Engineer: A lone histidine stands out at the site on our target, a pentapeptide repeat-containing protein from Cyanophyceae. The binder is an 81-residue helical minibinder.

Target: MNEIENLVRRYEGGERNFRHINLEGANLSNLDFKGADFGGANLRGADLSGADFSGADLSEADLRDANLTETNLNNANLRLSDQRGADLSHAQLKGADLGGSKTSSGARLPELPD

Starting binder: MSFAEEVERLIDEGNFEELLEALEEKYEEALEFVDSNGGSSKGMPPVYQLVIPVLAQAEQITDEEKLKKYMESVLEVLKEQ

Co-folded model of the target and the binder:
């Protein structure tokens, strides 16, 4: 059983806490991780294209060079994440919080107001 | 006029409906860039890369004073591009 298959089985089994997990370079495309906690995760170079991370916590995640194309990030917490080099083309971001994150070009986004 | 100058003018004039429309137009330009570039954001201008998340943030802000403060902070980021 490979690492990603194990992760999917853990999620399908009800596990939601994946904080600080190392998924560098992982292929997570088109997978379902709604509401999961990936805070502080290493997702550098990972492929999240078409995946469902709606309502997920990706705060402080390392998303450098990640493929986020067509990823569902609605209502996701992306605060303080690092998205340098990431591709967010056609990502769904309704209700997402990207405050303090670094954009694809390295610019830091302002916090949402209280 | 640069996009930063347009944003600054709209903030100064208090034209927040037009400000959101300007962000939406820039966002559509970003998507057109991707579509004309084979679905890739490779080589995308930094202003487009910034507008994608900025629009998502700004449209959540219903209070005009809060939107103004948020966009003033965004303007500072735009000026650094």
């Amino acid at each position: 059983m490979n690492e990603i298959e194990n992760l999917v089985r853990r999620y399908e089994g009800g596990e939601r806490n994946f904080r600080h997990i190392n998924l560098e370079g992982a292929n997570l495309s088109n997978l379902d991780f709604k509401g999961a906690d990936f805070g502080g995760a290493n997702l550098r170079g990972a492929d999240l294209s078409g995946a469902d991370f709606s309502g997920a916590d990706l705060s402080e995640a390392d998303l450098r060079d990640a493929n986020l194309t067509e990823t569902n990030l609605n209502n996701a917490n992306l605060r303080l994440s690092d998205q340098r080099g990431a591709d967010l083309s056609h990502a769904q971001l309704k209700g997402a919080d990207l405050g303090g994150s670094k954009t694809s070009s390295g610019a830091r986004l302002p916090e949402l107001p209280d | 006029m640069s996009f930063a100058e347009e944003v600054e003018r709209l903030i100064d004039e208090g034209n927040f409906e037009e400000l959101l429309e300007a962000l939406e137009e820039k966002y559509e330009e970003a998507l057109e860039f991707v579509d004309s570039n084979g679905g890739s954001s490779k080589g995308m201008p930094p202003v487009y890369q910034l507008v994608i998340p900025v629009l998502a943030q700004a449209e959540q802000i219903t209070d005009e004073e809060k939107l103004k403060k948020y966009m003033e902070s965004v303007l500072e980021v735009l000026k650094e591009q």

Where do they meet?

Analyst: The binder's helix 2 meets that histidine, His90, helix 3 crosses the target's Leu93, Leu98 and Leu109, and helix 4 follows the target's tail from Pro110 to Asp114. All structures and outcomes here are computed predictions, so real binding may differ.

Engineer: Does the binder's L31Y mutant hold the target more tightly?

Analyst: Seemingly not; its predicted grip loosens. Like leucine, tyrosine on helix 2 rests against the target's His90, but the binder's Asp35 loses its hydrogen bond to that histidine. The starting design remains the baseline.

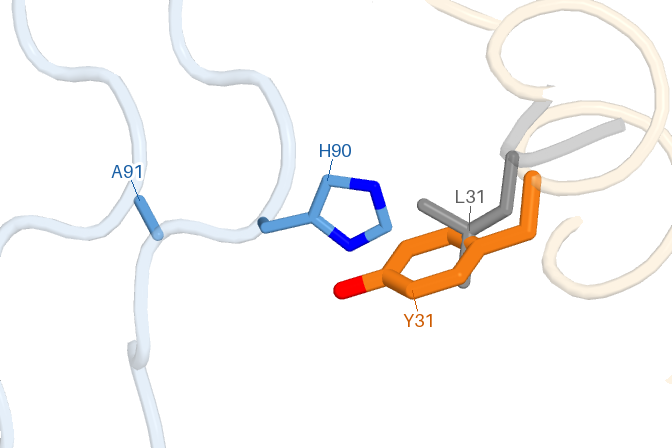
L31Y near the target's His90 and Ala91, with the old side chain gray, the new one orange and target residues blue. The close-ups each come from a single predicted structure, whose polar contacts are dashed; only those that persist from model to model count as bonds in the text.

Engineer: What is your verdict on L31E with Q57A?

Analyst: A major hindrance, as predicted. Glu31 gains a hydrogen bond to the target's His90. On helix 3, however, Gln57 bonds to the target's Leu98 backbone and lies against Asp97, Leu98 and Leu112, whereas alanine only grazes Leu112. That loss may outweigh the gain.

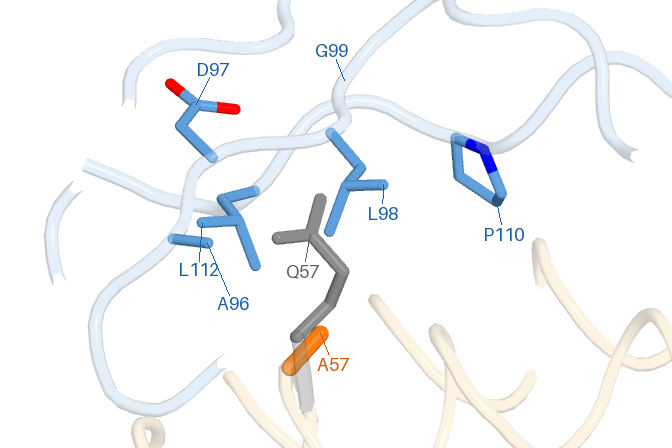
Q57A beside the target's Asp97, Leu98 and Leu112.

Engineer: How does S40F compare with the baseline in affinity?

Analyst: It is predicted to outperform it. Ser40, in a binder loop, has no lasting target contact. Phenylalanine spreads over the target's Asp87, Leu88, Ser89 and Ser104, and its backbone bonds to Asp87, while the binder's Ser41 lets go of that residue. The broad ring probably covers otherwise unused surface. This becomes the baseline.

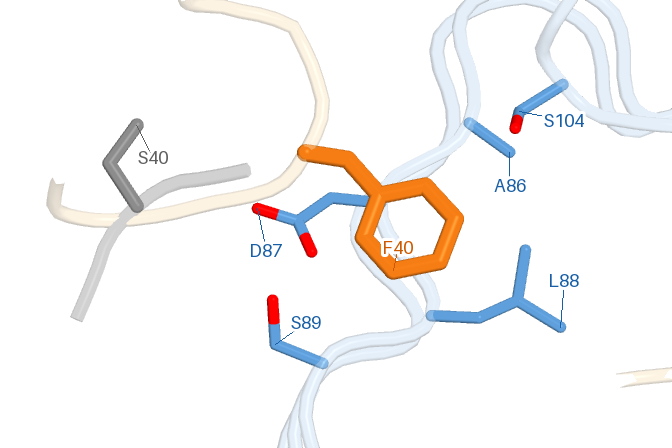
S40F near the target's Asp87, Leu88, Ser89 and Ser104, with the old binder laid onto the new pose.

Engineer: Does L31Y with Q49N hold on more tightly?

Analyst: Seemingly yes, in the model. Leu31 now only brushes the target's His90, while tyrosine leans on it and bonds to the Leu88 and His90 backbones. On helix 3, asparagine keeps glutamine's bond to the target's Ser105 backbone and adds bonds to the Thr103 and Ser105 side chains and Ser104 backbone. The shorter amide may fit this polar patch better. Credit cannot be divided, and both substitutions carry forward.

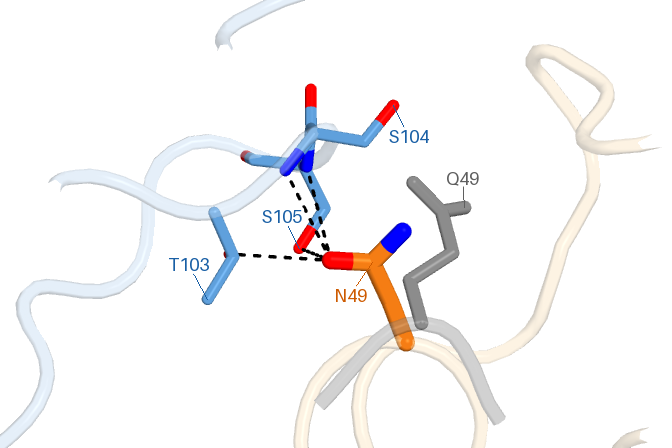
Q49N beside the target's Thr103, Ser104 and Ser105.

Engineer: Is D35N with I61E a help or a hindrance?

Analyst: A severe predicted hindrance, with no reliable bound arrangement. In the baseline, Asp35 bonds to the target's His90, and Ile61, in a loop, nestles against the target's Leu112 and Pro113. A charge on that nonpolar patch could be costly, though neutralizing Asp35 may matter too.

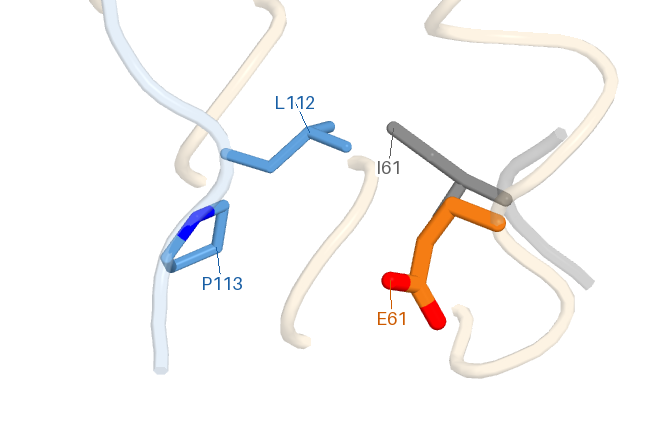
I61E near the target's Leu112 and Pro113.

Engineer: How does Q57R compare?

Analyst: Its expected affinity falls far short, and the model cannot place the binder confidently. Gln57 by now bonds to the target's backbone at both Ala96 and Leu98. Its amide can donate and accept hydrogen bonds; arginine is longer and its side chain only donates, which may spoil the fit.

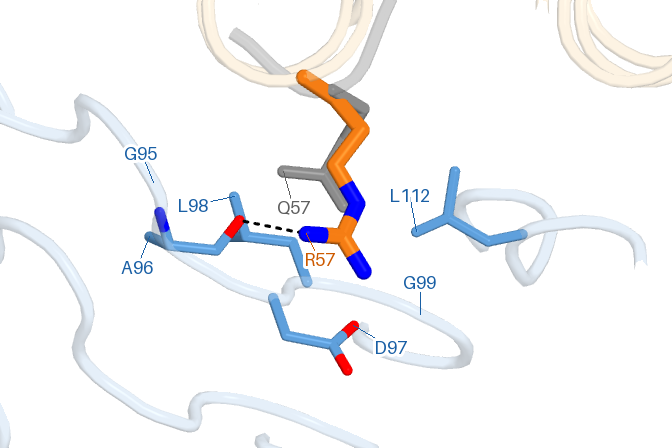
Q57R near the target's Ala96, Asp97 and Leu98.

Engineer: Does E24K with P53L tighten the hold?

Analyst: Seemingly yes, by prediction. On helix 3, Pro53 touches just the target's Leu109, while leucine reaches Leu98 and Thr103 too. Position 24, on helix 2, makes no sustained contact either way. Filling a largely hydrophobic patch is the likelier explanation, though the substitutions are not separated. Both join the baseline, despite Tyr31 losing its bond to the target's Leu88.

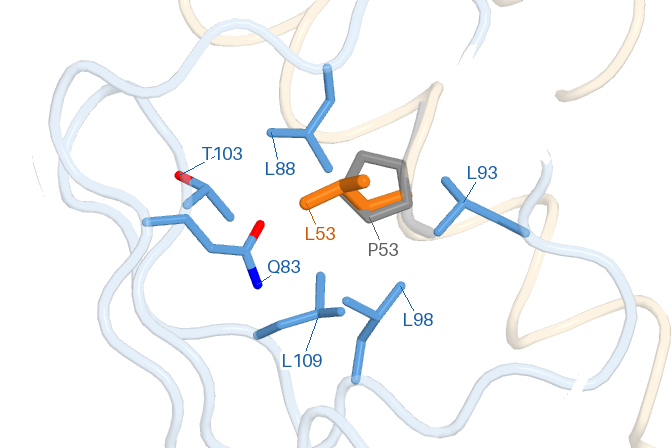
P53L among the target's Leu98, Thr103 and Leu109.

Engineer: Your verdict on Q57K with V74L?

Analyst: A large hindrance in the prediction, leaving the binder's position uncertain. Lysine lacks the amide that Gln57 offers the target's backbone, and leucine adds bulk where Val74, on helix 4, meets the target's Pro110. Either could contribute.

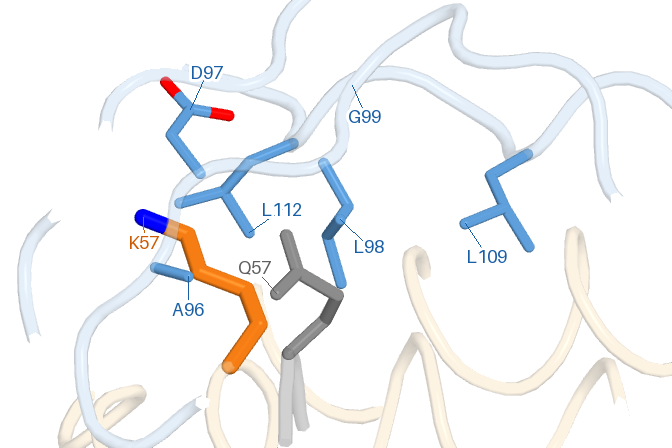
Q57K near the target's Ala96, Asp97 and Leu98.

Engineer: Where does Y31E with F40S stand against the baseline?

Analyst: It falls short in predicted affinity. Glutamate gives up tyrosine's bond to the target's His90 backbone and hardly reaches that residue. Serine only skims the target's Asp87 and Ser89, which phenylalanine covers. The binder's Ser41 regains its bond to Asp87, but apparently cannot compensate for the missing rings.

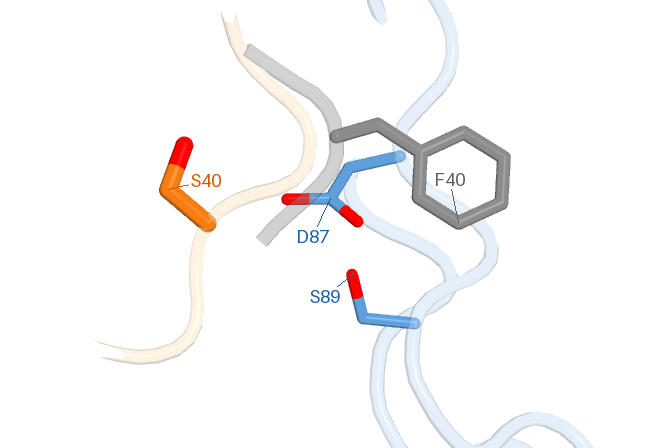
F40S near the target's Asp87 and Ser89, with the old binder laid onto the new pose.

Engineer: Does Y31E with L53A grip more tightly?

Analyst: Seemingly not; the modelled grip loosens greatly and the binder shifts. Glu31 bonds to the target's His90, but the binder's Asp35 stops doing so. Alanine keeps the target's Leu98 while losing Thr103 and Leu109, suggesting it is too small for that patch, though both substitutions may share the blame.

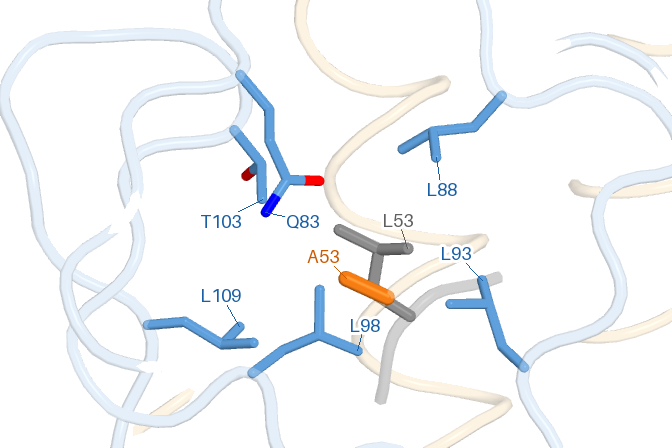
L53A among the target's Leu98, Thr103 and Leu109.

Engineer: Is Q60T a help, a hindrance, or neither?

Analyst: A predicted hindrance. Gln60, on helix 3, lies against the target's Gly95 and bonds to the Ala96 backbone. Threonine loses that bond and makes only glancing contact with Gly95 and Leu112, probably because it is too short.

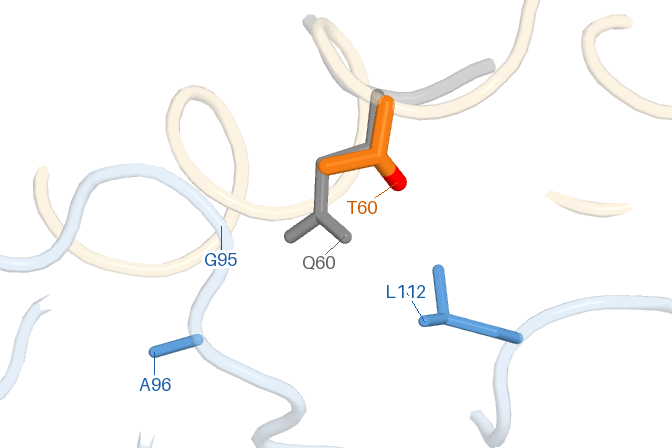
Q60T near the target's Gly95, Ala96 and Leu112.

Engineer: How does I61T with Q81M compare?

Analyst: It falls far below the baseline in computed affinity, with no dependable docking. Threonine offers less nonpolar surface than isoleucine to the target's Leu112 and Pro113. Gln81, the binder's last residue, merely brushes the target's Ala107, so I suspect position 61, without proof.

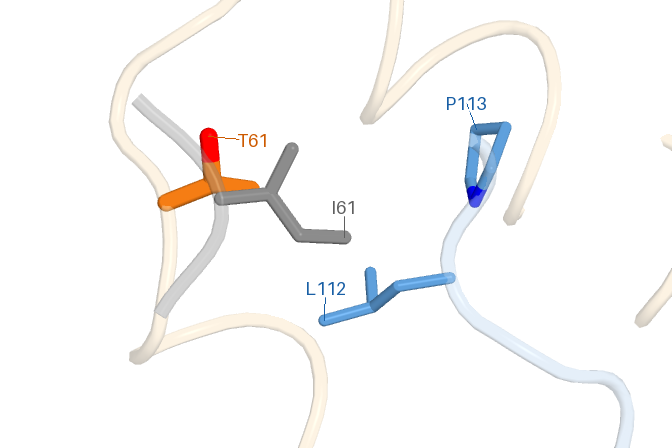
I61T beside the target's Leu112 and Pro113.

Engineer: Does F40S with L53A hold on more tightly?

Analyst: Seemingly not; the predicted grip is much weaker. Of phenylalanine's target contacts, serine retains just a faint one with Ser89, and of leucine's, alanine keeps only Leu109. The binder's Asn49 also loses its bonds to the target's Thr103 and nearby backbone. Shrinking both hydrophobic side chains may unsettle the polar contacts between them.

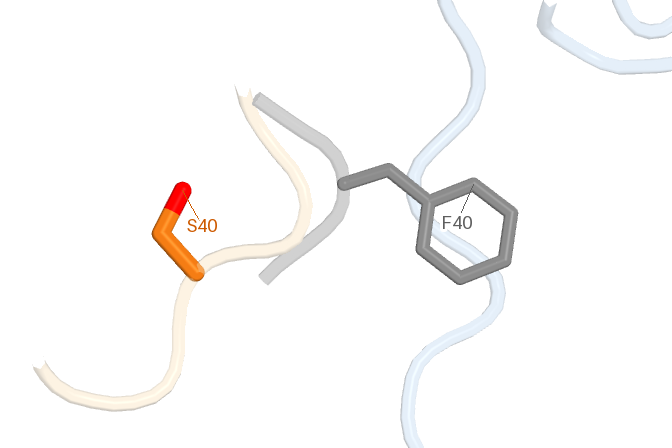
F40S with the old binder laid onto the new pose and no target residue close enough to draw.

Engineer: Your verdict on P46D with Q57L?

Analyst: A strong predicted hindrance; no trustworthy complex emerges. Aspartate puts a charge where Pro46, on helix 3, rests against the target's Ser105. Leucine is close to glutamine in size, but its side chain cannot bond to the target's backbone. Neither effect is isolated.

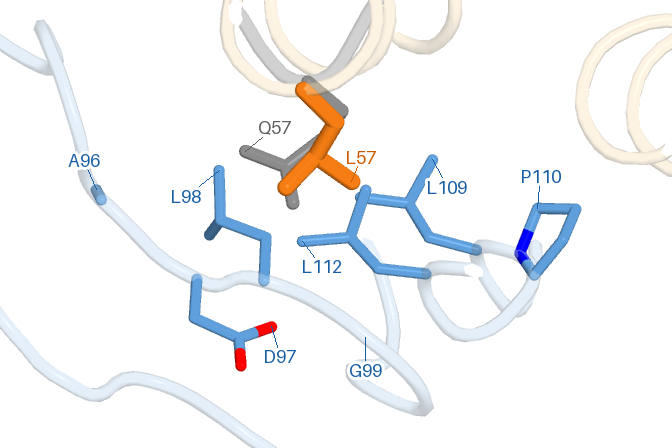
Q57L near the target's Ala96, Leu98 and Leu112.

Engineer: How does Y31F with L50M measure up?

Analyst: Its expected affinity falls far short. Phenylalanine still touches the target's His90 but, lacking a hydroxyl, loses the backbone bond. On helix 3, methionine contacts the target's Leu109, which Leu50 only grazes. Elsewhere, the binder's Phe40 loses its bond to the target's Asp87. These contacts do not fully explain so large a drop.

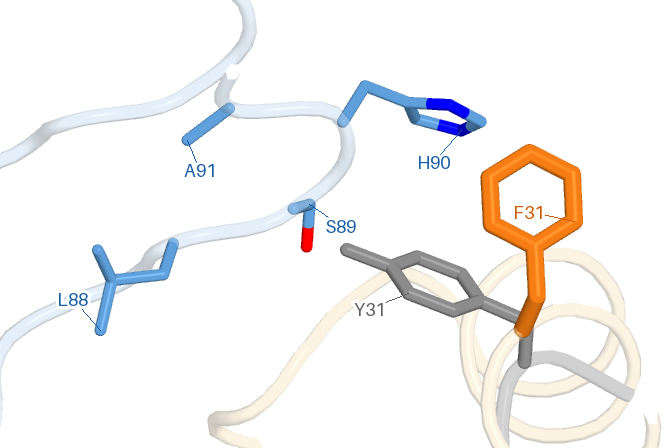
Y31F near the target's Ser89 and His90.

Engineer: Does V34R with V77A strengthen the grip?

Analyst: Seemingly not; it loosens sharply in the model. On helix 2, Val34 scarcely meets the target's Ser89, while arginine touches it and forms a salt bridge with Asp87. On helix 4, alanine gives up valine's contact with the target's Pro110. The binder's Asp35 and Phe40 also lose bonds, so the salt bridge apparently cannot offset the wider disturbance.

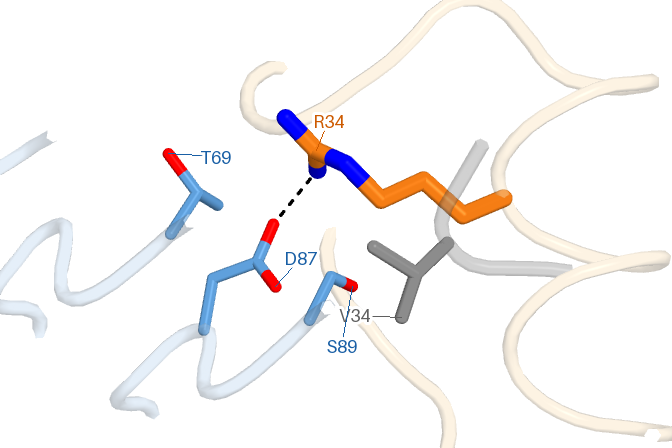
V34R near the target's Asp87 and Ser89, with the old binder laid onto the new pose.

Engineer: Does Y70I help or hinder?

Analyst: It is predicted to hinder greatly, leaving the binding mode unresolved. Tyr70, on helix 4, lies along the target's Pro110, Glu111, Leu112 and Pro113. Aromatic rings stack well against prolines, and a compact, branched isoleucine probably cannot span that stretch.

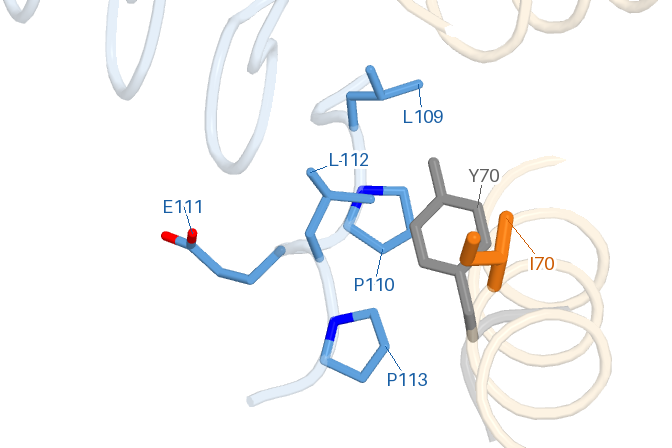
Y70I along the target's Pro110 to Pro113, with the mutant laid onto the earlier design's pose.

Engineer: How does Q57Y compare?

Analyst: Far below the baseline in predicted affinity, without a convincing placement. A rigid ring replaces the slim amide that reaches the target's Ala96 and Leu98 backbones. With small, charged, aliphatic and aromatic replacements all appearing in much poorer mutants, the position seems to need glutamine's particular shape and bonding.

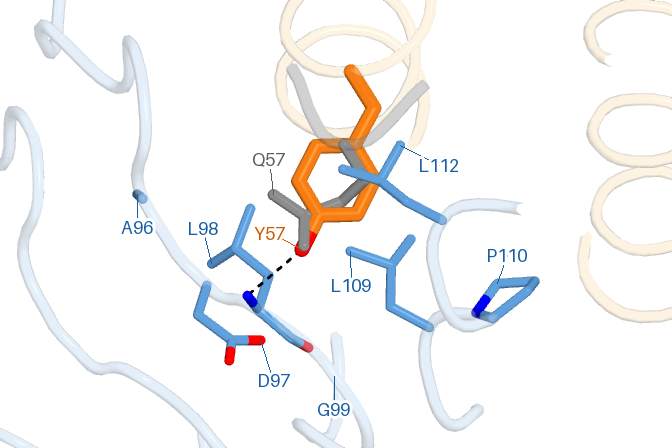
Q57Y near the target's Ala96, Leu98 and Leu112.

Engineer: Does Q60R with K66Q hold on more tightly?

Analyst: Seemingly not; its computed grip is far looser. Arginine keeps the bond to the target's Ala96 backbone and adds one to Gly95. On helix 4, glutamine preserves lysine's Pro113 contact and Asp114 backbone bond, but no longer lies against Asp114. Losing a positive charge beside that acid may matter, and the binder's Phe40 loses its bond to the target's Asp87, but the contacts leave the size of the decline unexplained.

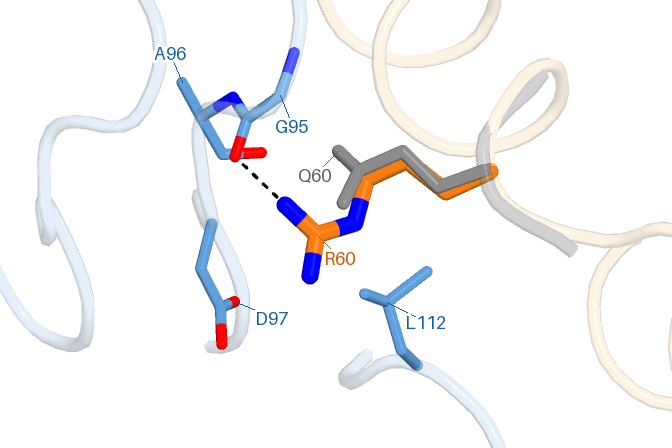
Q60R near the target's Gly95, Ala96 and Leu112.

Engineer: Which design comes out best overall?

Analyst: The one carrying E24K, L31Y, S40F, Q49N and P53L. It is predicted to bind far better than the start, with a confidently modelled interface.

Its sequence: MSFAEEVERLIDEGNFEELLEALKEKYEEAYEFVDSNGGFSKGMPPVYNLVILVLAQAEQITDEEKLKKYMESVLEVLKEQ

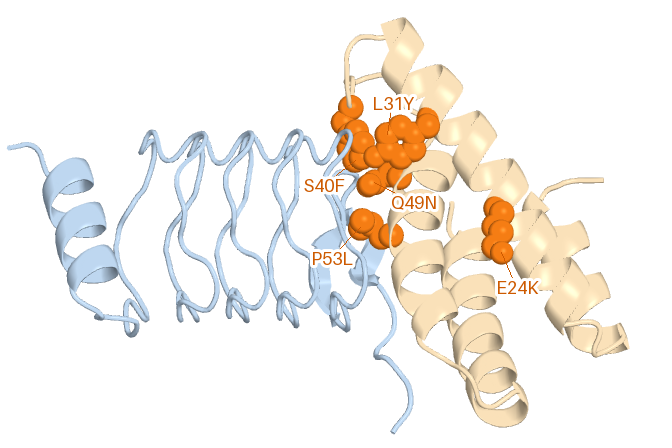
The whole final complex, with the target pale blue, the binder pale orange and side chains that differ from the start as orange spheres.

Engineer: So what does this target want from a binder?

Analyst: The predictions favor hydrophobic cover alongside well-fitted hydrogen bonds, often to the target's backbone. On the binder, that means an aromatic ring at 40 over the target's Asp87 to Ser89, leucine at 53 against Leu98 and Leu109, isoleucine at 61 against Leu112 and Pro113, and tyrosine at 70 along the tail, with valines at 74 and 77 beside Pro110.

For polar contacts, they favor glutamines at 57 and 60 reaching the target's backbone around Ala96 and Leu98, asparagine at 49 for Thr103 to Ser105, and lysine at 66 by Asp114. Asp35 and Tyr31 engage the target's His90, although that tyrosine appears in an improvement only alongside Phe40 and Asn49. Several of these preferences rest on paired substitutions and are less certain.

The predictions argue against replacing Gln57 or Tyr70, shortening Gln60, shrinking the hydrophobic side chains or making position 61 polar. A new salt bridge or hydrogen bond is no sign of progress when established contacts give way around it.